The target is a secreted protein from Streptomyces, possibly a single domain of it: MRFVRIHHTTVPALLLAGATLLGGPALAATGPDFQYVGQDDRVHGLTSPKGCVEAEGGGARPVTNGTRGSATLYRDPGCSGRVVGVLRPGDISQVRPYFASVRFPVTG

The starting binder is a nanobody, numbered sequentially along its chain: EVQLVESGGGLVQPGGSLRLSCTTSTSLLDILAIGWYRQAPGKQRELVASILSNGKIDYADSMKGRFTISRDNARNTVFLEMNNLTTEDTAVYYCNALLRSGRWIQAYYWGQGTQVTVSS

Predicted structure:
């Protein structure tokens, strides 16, 4: 377990290799608007998210909401089950238990 | 690259106390969240306590009242005061920090861990 001594290459390299960049560098922002650390021990990012978005099971670590709207965190996929957290614009918070989906406002 | 150095672990009798330290190679002002996790043999790593950049502190329910997390920004150090220790607190304790760029998580790091052993 401790012989995985460097999460550095996993987090920054995979982040730079594009899990977050798949949504990000296309024109919109200098970085993702919503981030969490998943149960896979990786940082996940969403750029300009709207409606219900599936998450890869974040929790017990910080979640950041850099969007302009509130983010509602659900335990189960499909924005179902128990609400485990609500983050206002600009909020950072811990979420326990883990969450599987996030609902964002539809703007417009 | 950010480095995290834990210290203060060791062998202690039940009912005893320890103070863990985690010193970072960067300013705590550049960190979104920093705190302590632990892993006992055969168990999953679990949150013990953390401090977010907005000052919020979060404790795992089982540590409430016995453990206190604090920080010293001038020394780039986060502390975990552990009191009234029991054998169930025996674990490797890890420091974890999420580096920020504005409100984004830029990267995160684990320390190498420090062993806490509670035994008669």
């Amino acid at each position: 377990m401790r012989f995985v001594r460097i999460h550095h290459t996993t987090v920054p390299a995979l982040l730079l290799a594009g899990a977050t960049l798949l949504g990000g560098p296309a024109l919109a922002a200098t970085g993702p608007d919503f981030q969490y650390v998943g149960q896979d021990d990786r940082v996940h990012g969403l750029t300009s998210p709207k409606g219900c978005v599936e998450a890869e099971g974040g929790g017990a670590r910080p979640v950041t909401n850099g969007t302009r709207g509130s983010a509602t965190l659900y335990r189960d996929p499909g924005c179902s089950g128990r609400v485990v957290g609500v983050l206002r614009p600009g909020d950072i918070s811990q979420v326990r238990p883990y969450f599987a989906s996030v609902r964002f406002p539809v703007t417009g | 690259e950010v480095q995290l150095v834990e210290s203060g672990g060791g062998l202690v009798q039940p009912g005893g106390s320890l103070r863990l330290s985690c010193t970072t190679s960067t300013s705590l002002l550049d960190i979104l969240a920093i705190g302590w996790y632990r892993q006992a043999p055969g168990k999953q790593r679990e949150l013990v306590a953390s401090i977010l950049s907005n000052g919020k502190i979060d404790y795992a329910d089982s540590m409430k009242g016995r453990f206190t997390i604090s920080r010293d920004n001038a020394r780039n150090t986060v502390f975990l005061e552990m009191n009234n220790l029991t054998t169930e607190d025996t674990a490797v304790y890890y420091c974890n920090a999420l580096l920020r760029s504005g409100r984004w998580i830029q990267a995160y790091y684990w320390g190498q861990g420090t062993q806490v052993t509670v035994s008669s």

All structures and outcomes here are computed, and none has been measured.

What happens with phenylalanine in place of the binder's Asp58, Leu98 and Tyr108? The design scores level with the starting nanobody, which remains the reference, the best design so far. Position 58, in CDR2, trades a salt bridge with target Arg96 for packing against Ser93 and Gln94. In CDR3, both new rings reach target Val37, but position 108 loses its hydrogen bond to the Asp41 backbone. Gains and losses may cancel.

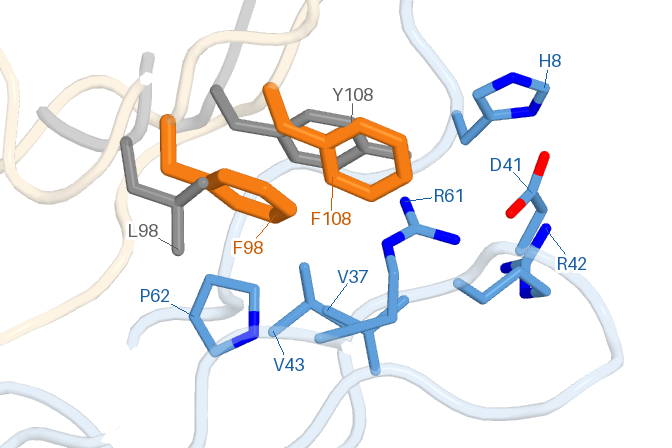
Phe98 and Phe108 near target Val37, Asp41, Val43 and Pro62, with old side chains gray, new ones orange and target residues blue. Dashes in these pictures mark polar contacts in a single prediction; the text counts only contacts that most of the models share.

How does the binder fare with glycine in place of Leu32 and lysine in place of Ile105? It ranks lower, with no reliable docking predicted. Leu32, in CDR1, lies against target Ile92, while Ile105, in CDR3, makes a backbone hydrogen bond to target Gln35 and packs against it and Val43. Removing one hydrophobic side chain or charging the other could be responsible.

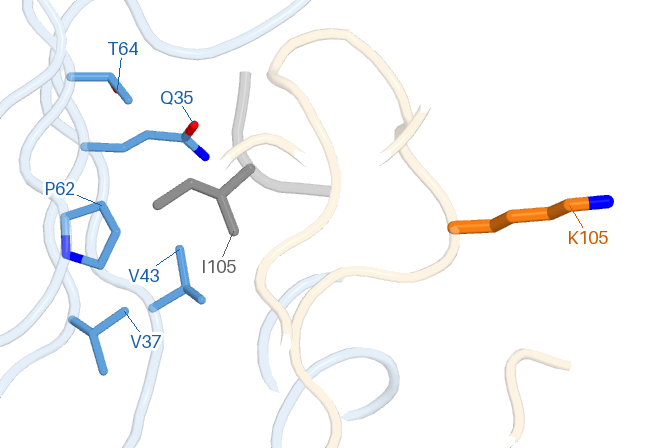
Lys105, overlaid on the reference pose, near target Gln35 and Val43.

What about tryptophan in place of Leu32, isoleucine in place of Leu52 and arginine in place of Ile105? This scores below the reference, and its placement is uncertain. Leu52, in CDR2, normally covers target Ile92, Ser93 and Gln94. Added bulk, altered branching and new charge arrive together, so their effects cannot be separated.

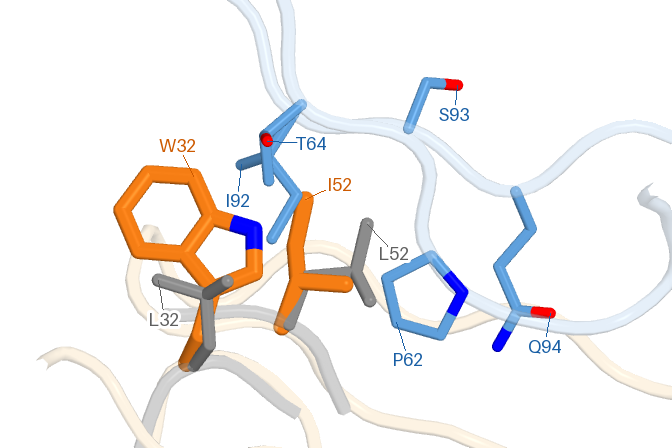
Trp32 and Ile52, overlaid on the reference pose, near target Ile92 and Gln94.

Does asparagine in place of Tyr109 matter? The ranking hardly moves, and the reference stays. This CDR3 position gives up its packing on target His8, while the binder shifts and its Asp61 pairs with target Arg96. The His8 contact looks dispensable.

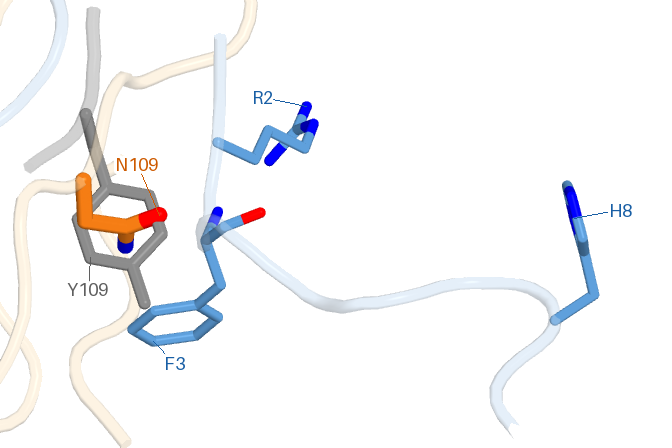
Asn109 with target Arg2, Phe3 and His8.

What follows from lysine in place of Leu52, isoleucine in place of Arg103 and phenylalanine in place of Trp104? The combination is expected to hurt, and yields no dependable pose. In the reference's CDR3, Arg103 only grazes the target and Trp104 rests on target Gly31 and Pro32. A charge beside target Ile92 is one possible cause, though untested alone.

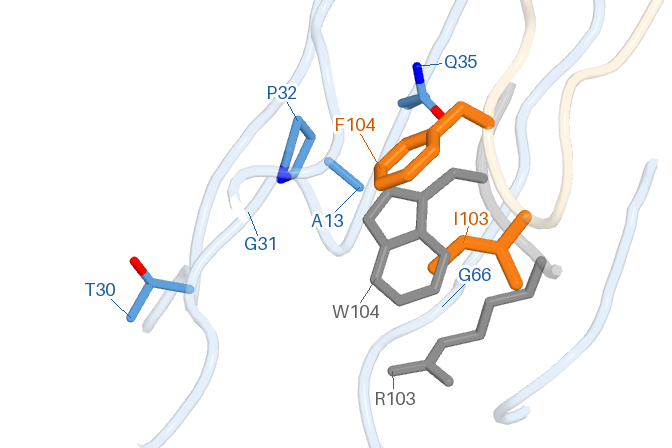
Ile103 and Phe104 near target Gly31, Pro32 and Gln35.

How do proline in place of Leu32 and asparagine in place of Tyr108 compare? The design ranks lower, without a trustworthy binding mode. Proline may distort CDR1 where it meets target Ile92, and asparagine lacks the ring that lay against target Asp41 and Val43.

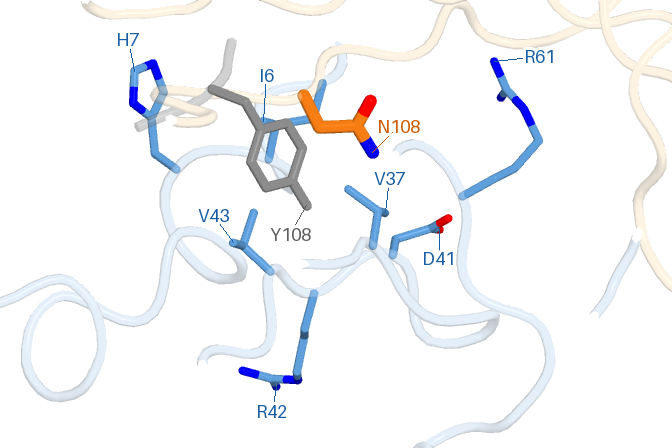
Asn108 near target Asp41, Arg42 and Val43.

What does tryptophan in place of Ser53 do? It scores about the same, leaving the reference unchanged. The CDR2 serine only brushes target Ile92, whereas tryptophan packs against it. However, the binder shifts, its Asn54 stops packing there and its Leu52 leaves target Ser93, so contact seems merely redistributed.

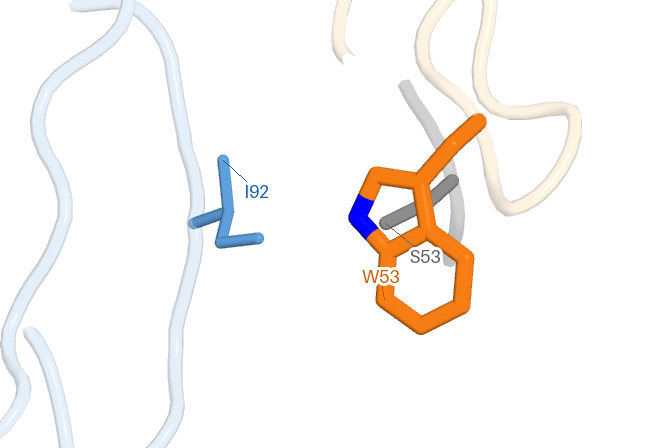
Trp53 beside target Ile92.

What if glycine stands in place of Leu52, leucine in place of Asn54 and arginine in place of Tyr108? The result scores below the reference, and the prediction cannot settle on a pose. Glycine removes the side chain covering target Ile92 through Gln94, leucine cannot supply Asn54's hydrogen bond to the Ile92 backbone, and arginine brings charge near target Val43. Any of these might contribute.

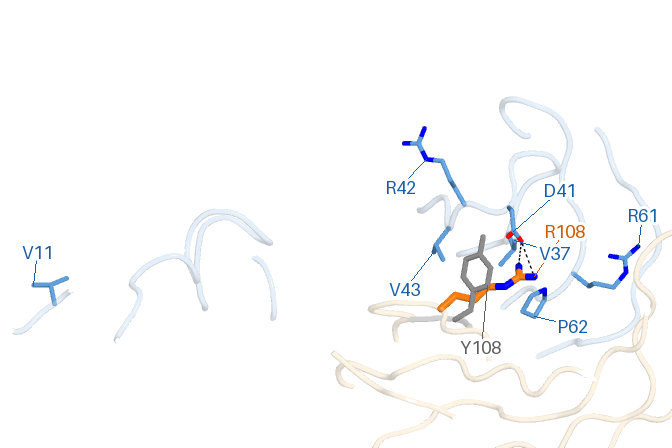
Arg108 near target Asp41, Arg42 and Val43.

Where does a design land with phenylalanine in place of Ala33, isoleucine in place of Arg103 and leucine in place of Trp104? It ranks far higher and becomes the reference, carrying all three substitutions forward. The pose shifts: Phe33, in CDR1, keeps alanine's contact with target Pro62, Ile103 settles on target Gly90, and Leu104 packs against target Asp33 and Gln35 instead of Gly31 and Pro32. Aliphatic side chains may seat CDR3 better, but this design cannot divide the credit.

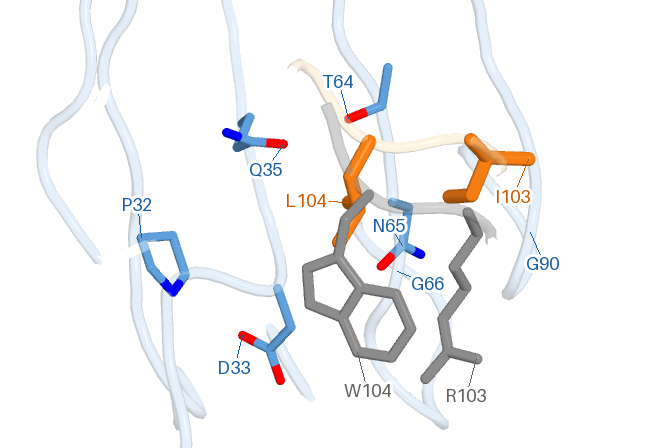
Ile103 and Leu104 near target Asp33, Gln35 and Gly90.

What is the effect of threonine in place of Tyr108? The design scores above the reference and replaces it. Both side chains pack on target Val43, and by now the tyrosine has already lost its contact with Asp41. The smaller residue may allow the accompanying shift in pose, though the contacts do not explain the gain.

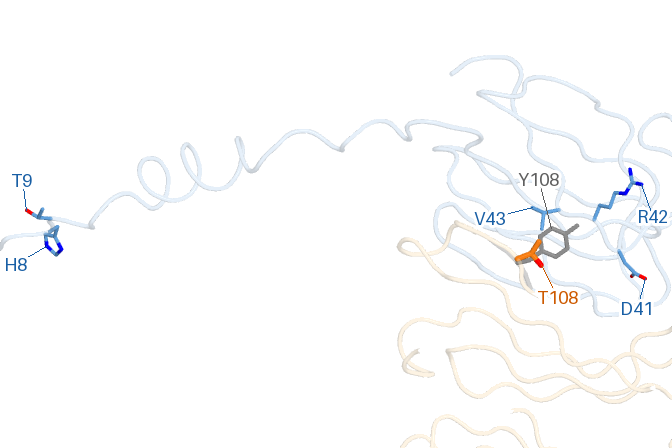
Thr108 near target Asp41 and Val43.

How about asparagine in place of Tyr59, aspartate in place of Leu98 and threonine in place of Ile103? This ranks far lower. Asp98 gains a salt bridge with target Arg61, but position 59, in CDR2, loses its backbone hydrogen bond to target Arg96, and position 103 leaves target Gly90. Framework Leu47 also comes off target Ala60 and Arg61. The new charge pair apparently cannot compensate.

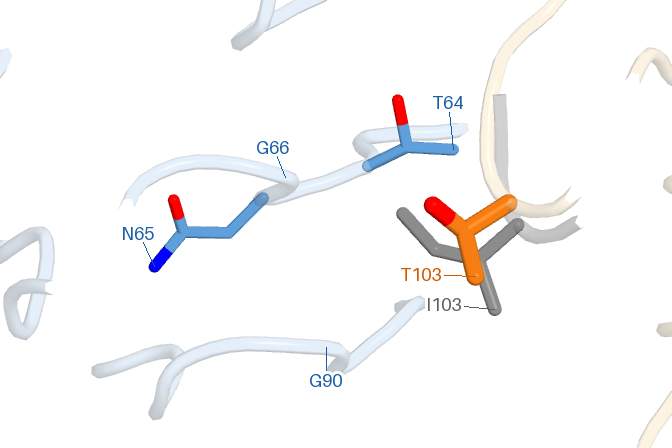
Thr103 near target Thr64 and Gly90.

What happens with tryptophan back in place of Leu104? It is expected to hurt greatly. Leucine fits against target Asp33 and Gln35, whereas tryptophan only skims them and Pro32 in a shifted pose. This lone substitution shows that leucine is favored in this background, probably because the bulky ring fits poorly.

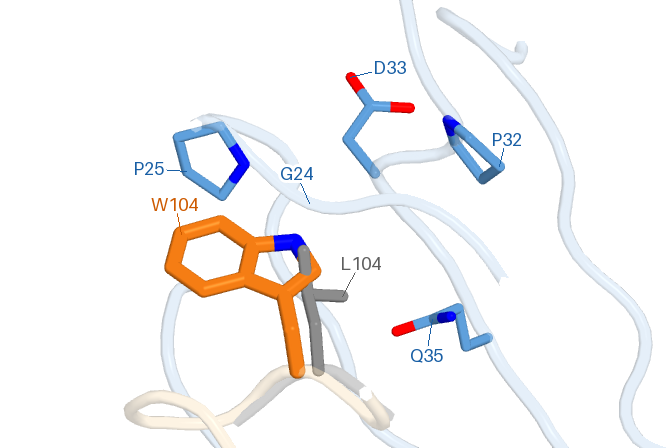
Trp104 near target Pro32, Asp33 and Gln35, with the previous binder overlaid on the new pose.

What comes of phenylalanine in place of Leu52, glutamate in place of Asp58 and proline in place of Tyr59? The design scores far below the reference. Phe52 adds contact with target Pro62, and Glu58 keeps the Arg96 salt bridge while hydrogen bonding to Gln94. Yet Pro59, lacking a backbone NH, loses hold of Arg96, and binder residues 47 and 58 leave target Ala60. New contacts alone do not ensure better predicted binding.

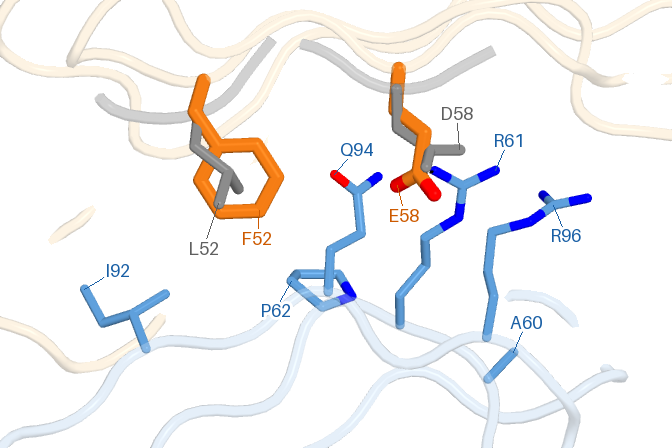
Phe52 and Glu58 near target Pro62, Ile92, Gln94 and Arg96.

How do lysine in place of Phe33 and histidine in place of Leu52 fare? They rank far lower, with no convincing docked arrangement. The original side chains cover target Pro62 and Ile92, nonpolar surfaces that probably suit charged or polar partners poorly.

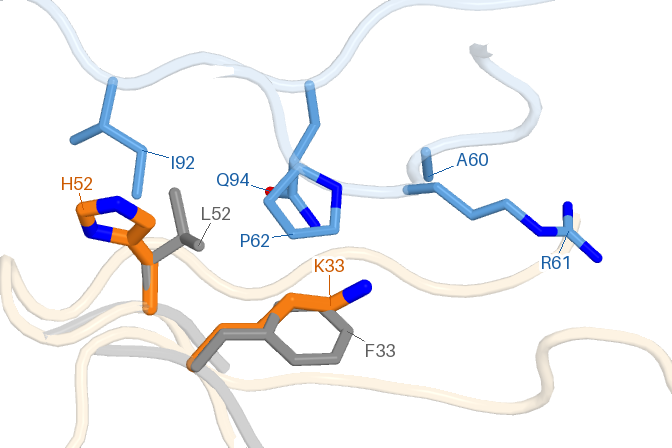
Lys33 and His52, overlaid on the reference pose, near target Pro62 and Ile92.

What about leucine in place of Tyr59, glycine in place of Ile103 and arginine in place of Ile105? A large drop in rank follows. Leu59 preserves the backbone bond to target Arg96, but position 103 lets go of target Gly90 and position 105 of Gln35 and Val43. The binder shifts, breaking framework Arg45's salt bridge with target Asp41. The lost CDR3 contacts are the likelier cause.

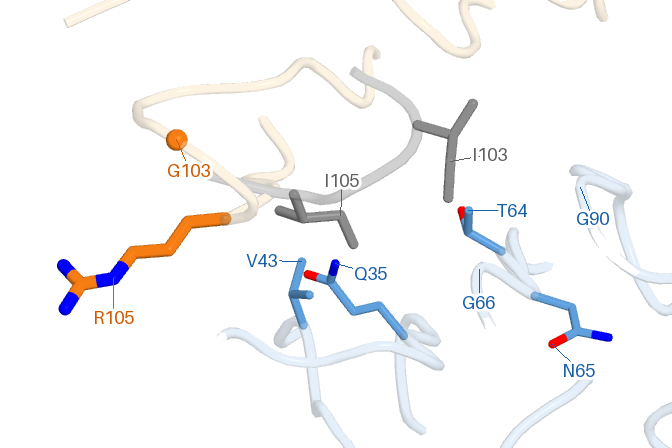
Gly103 and Arg105 near target Gln35, Val43 and Gly90.

Where do glycine in place of Leu52, serine in place of Tyr59 and tyrosine in place of Leu104 lead? The design scores well below the reference. Positions 52 and 59 lose steady contact, and Tyr104 moves to target Gly31 and Pro32, hydrogen bonding to the Ala28 backbone. Binder Phe33 reaches target Ile92 in the altered pose, apparently without making up for the losses.

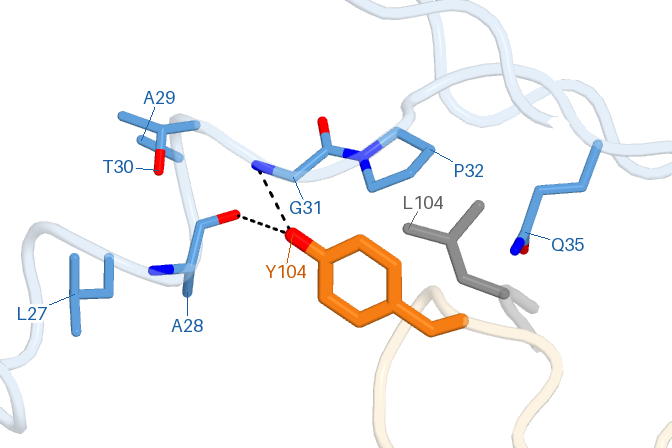
Tyr104 near target Ala28, Gly31 and Pro32.

What results from glycine in place of Ile103 and tryptophan in place of Leu104? The pair ranks far lower. As the binder shifts, position 103 loses target Gly90, and position 104 retains Gln35 but not Asp33. Tryptophan alone already carries a large penalty, so glycine's share is unclear.

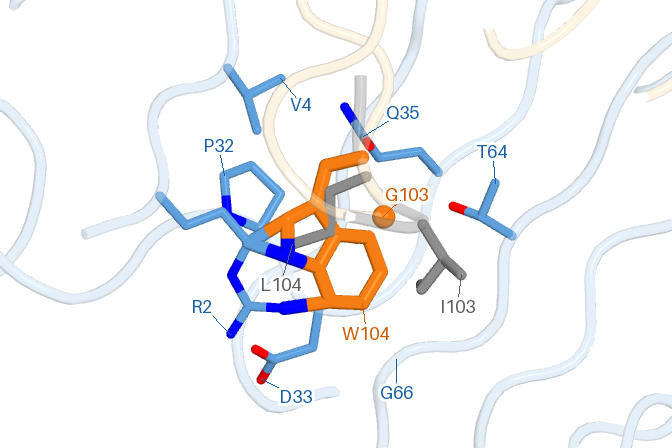
Gly103 and Trp104 near target Asp33, Gln35 and Thr64.

What happens with isoleucine in place of Tyr59 and serine in place of Thr108? The design scores above the reference, and both substitutions are kept. Ile59 gives up the backbone bond and only grazes target Arg96, while Ser108 barely reaches target Val43. These lighter contacts do not explain the improvement, but suggest that neither earlier interaction is essential.

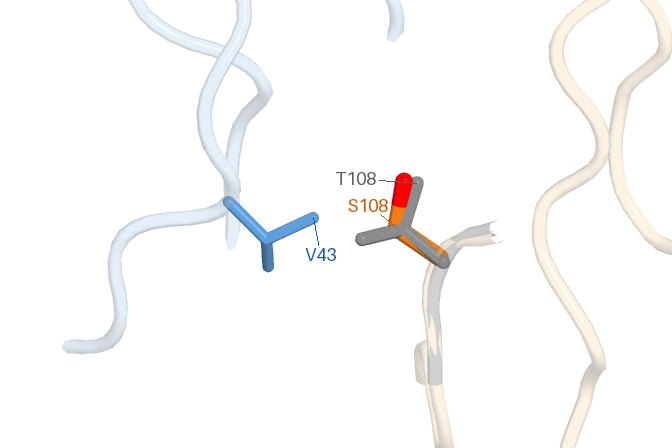
Ser108 near target Val43, with the previous binder overlaid on the new pose.

This last design is the best overall, ranking far higher than the start with a confidently predicted interface: EVQLVESGGGLVQPGGSLRLSCTTSTSLLDILFIGWYRQAPGKQRELVASILSNGKIDIADSMKGRFTISRDNARNTVFLEMNNLTTEDTAVYYCNALLRSGILIQASYWGQGTQVTVSS

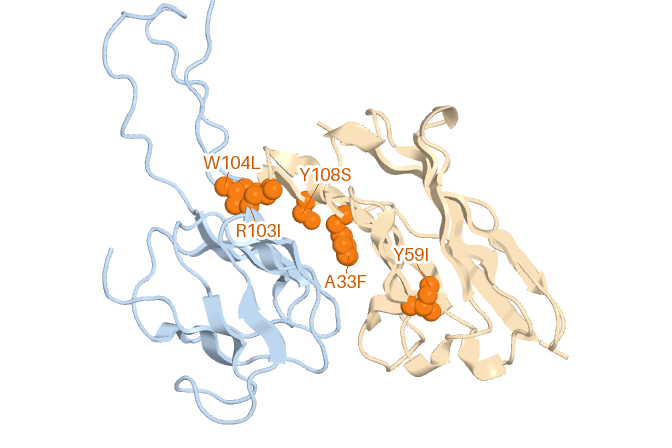
The final complex, with the target pale blue, the binder pale orange and side chains that differ from the start as orange spheres.

The predictions favor aliphatic side chains in CDR3: Ile103 on target Gly90, Leu104 against Asp33 and Gln35, and Ile105 against Gln35 and Val43, with a backbone hydrogen bond to Gln35. Leucine at 104 and a small residue at 108 have the most direct support. The best model also covers target Pro62 with Phe33, and Ile92 with Leu32 and Leu52. Its polar links run from binder Ser50 to target Gln94, Asp58 to Arg96 and Arg45 to Asp41. In the framework, Tyr37 and Trp110 pack against target Asp41, and Leu47 against Ala60 and Arg61.

The predictions disfavor tryptophan at binder position 104. They also argue against charge at 33, 52 or 105 and glycine at 32, 52 or 103, although those substitutions appear only in combinations.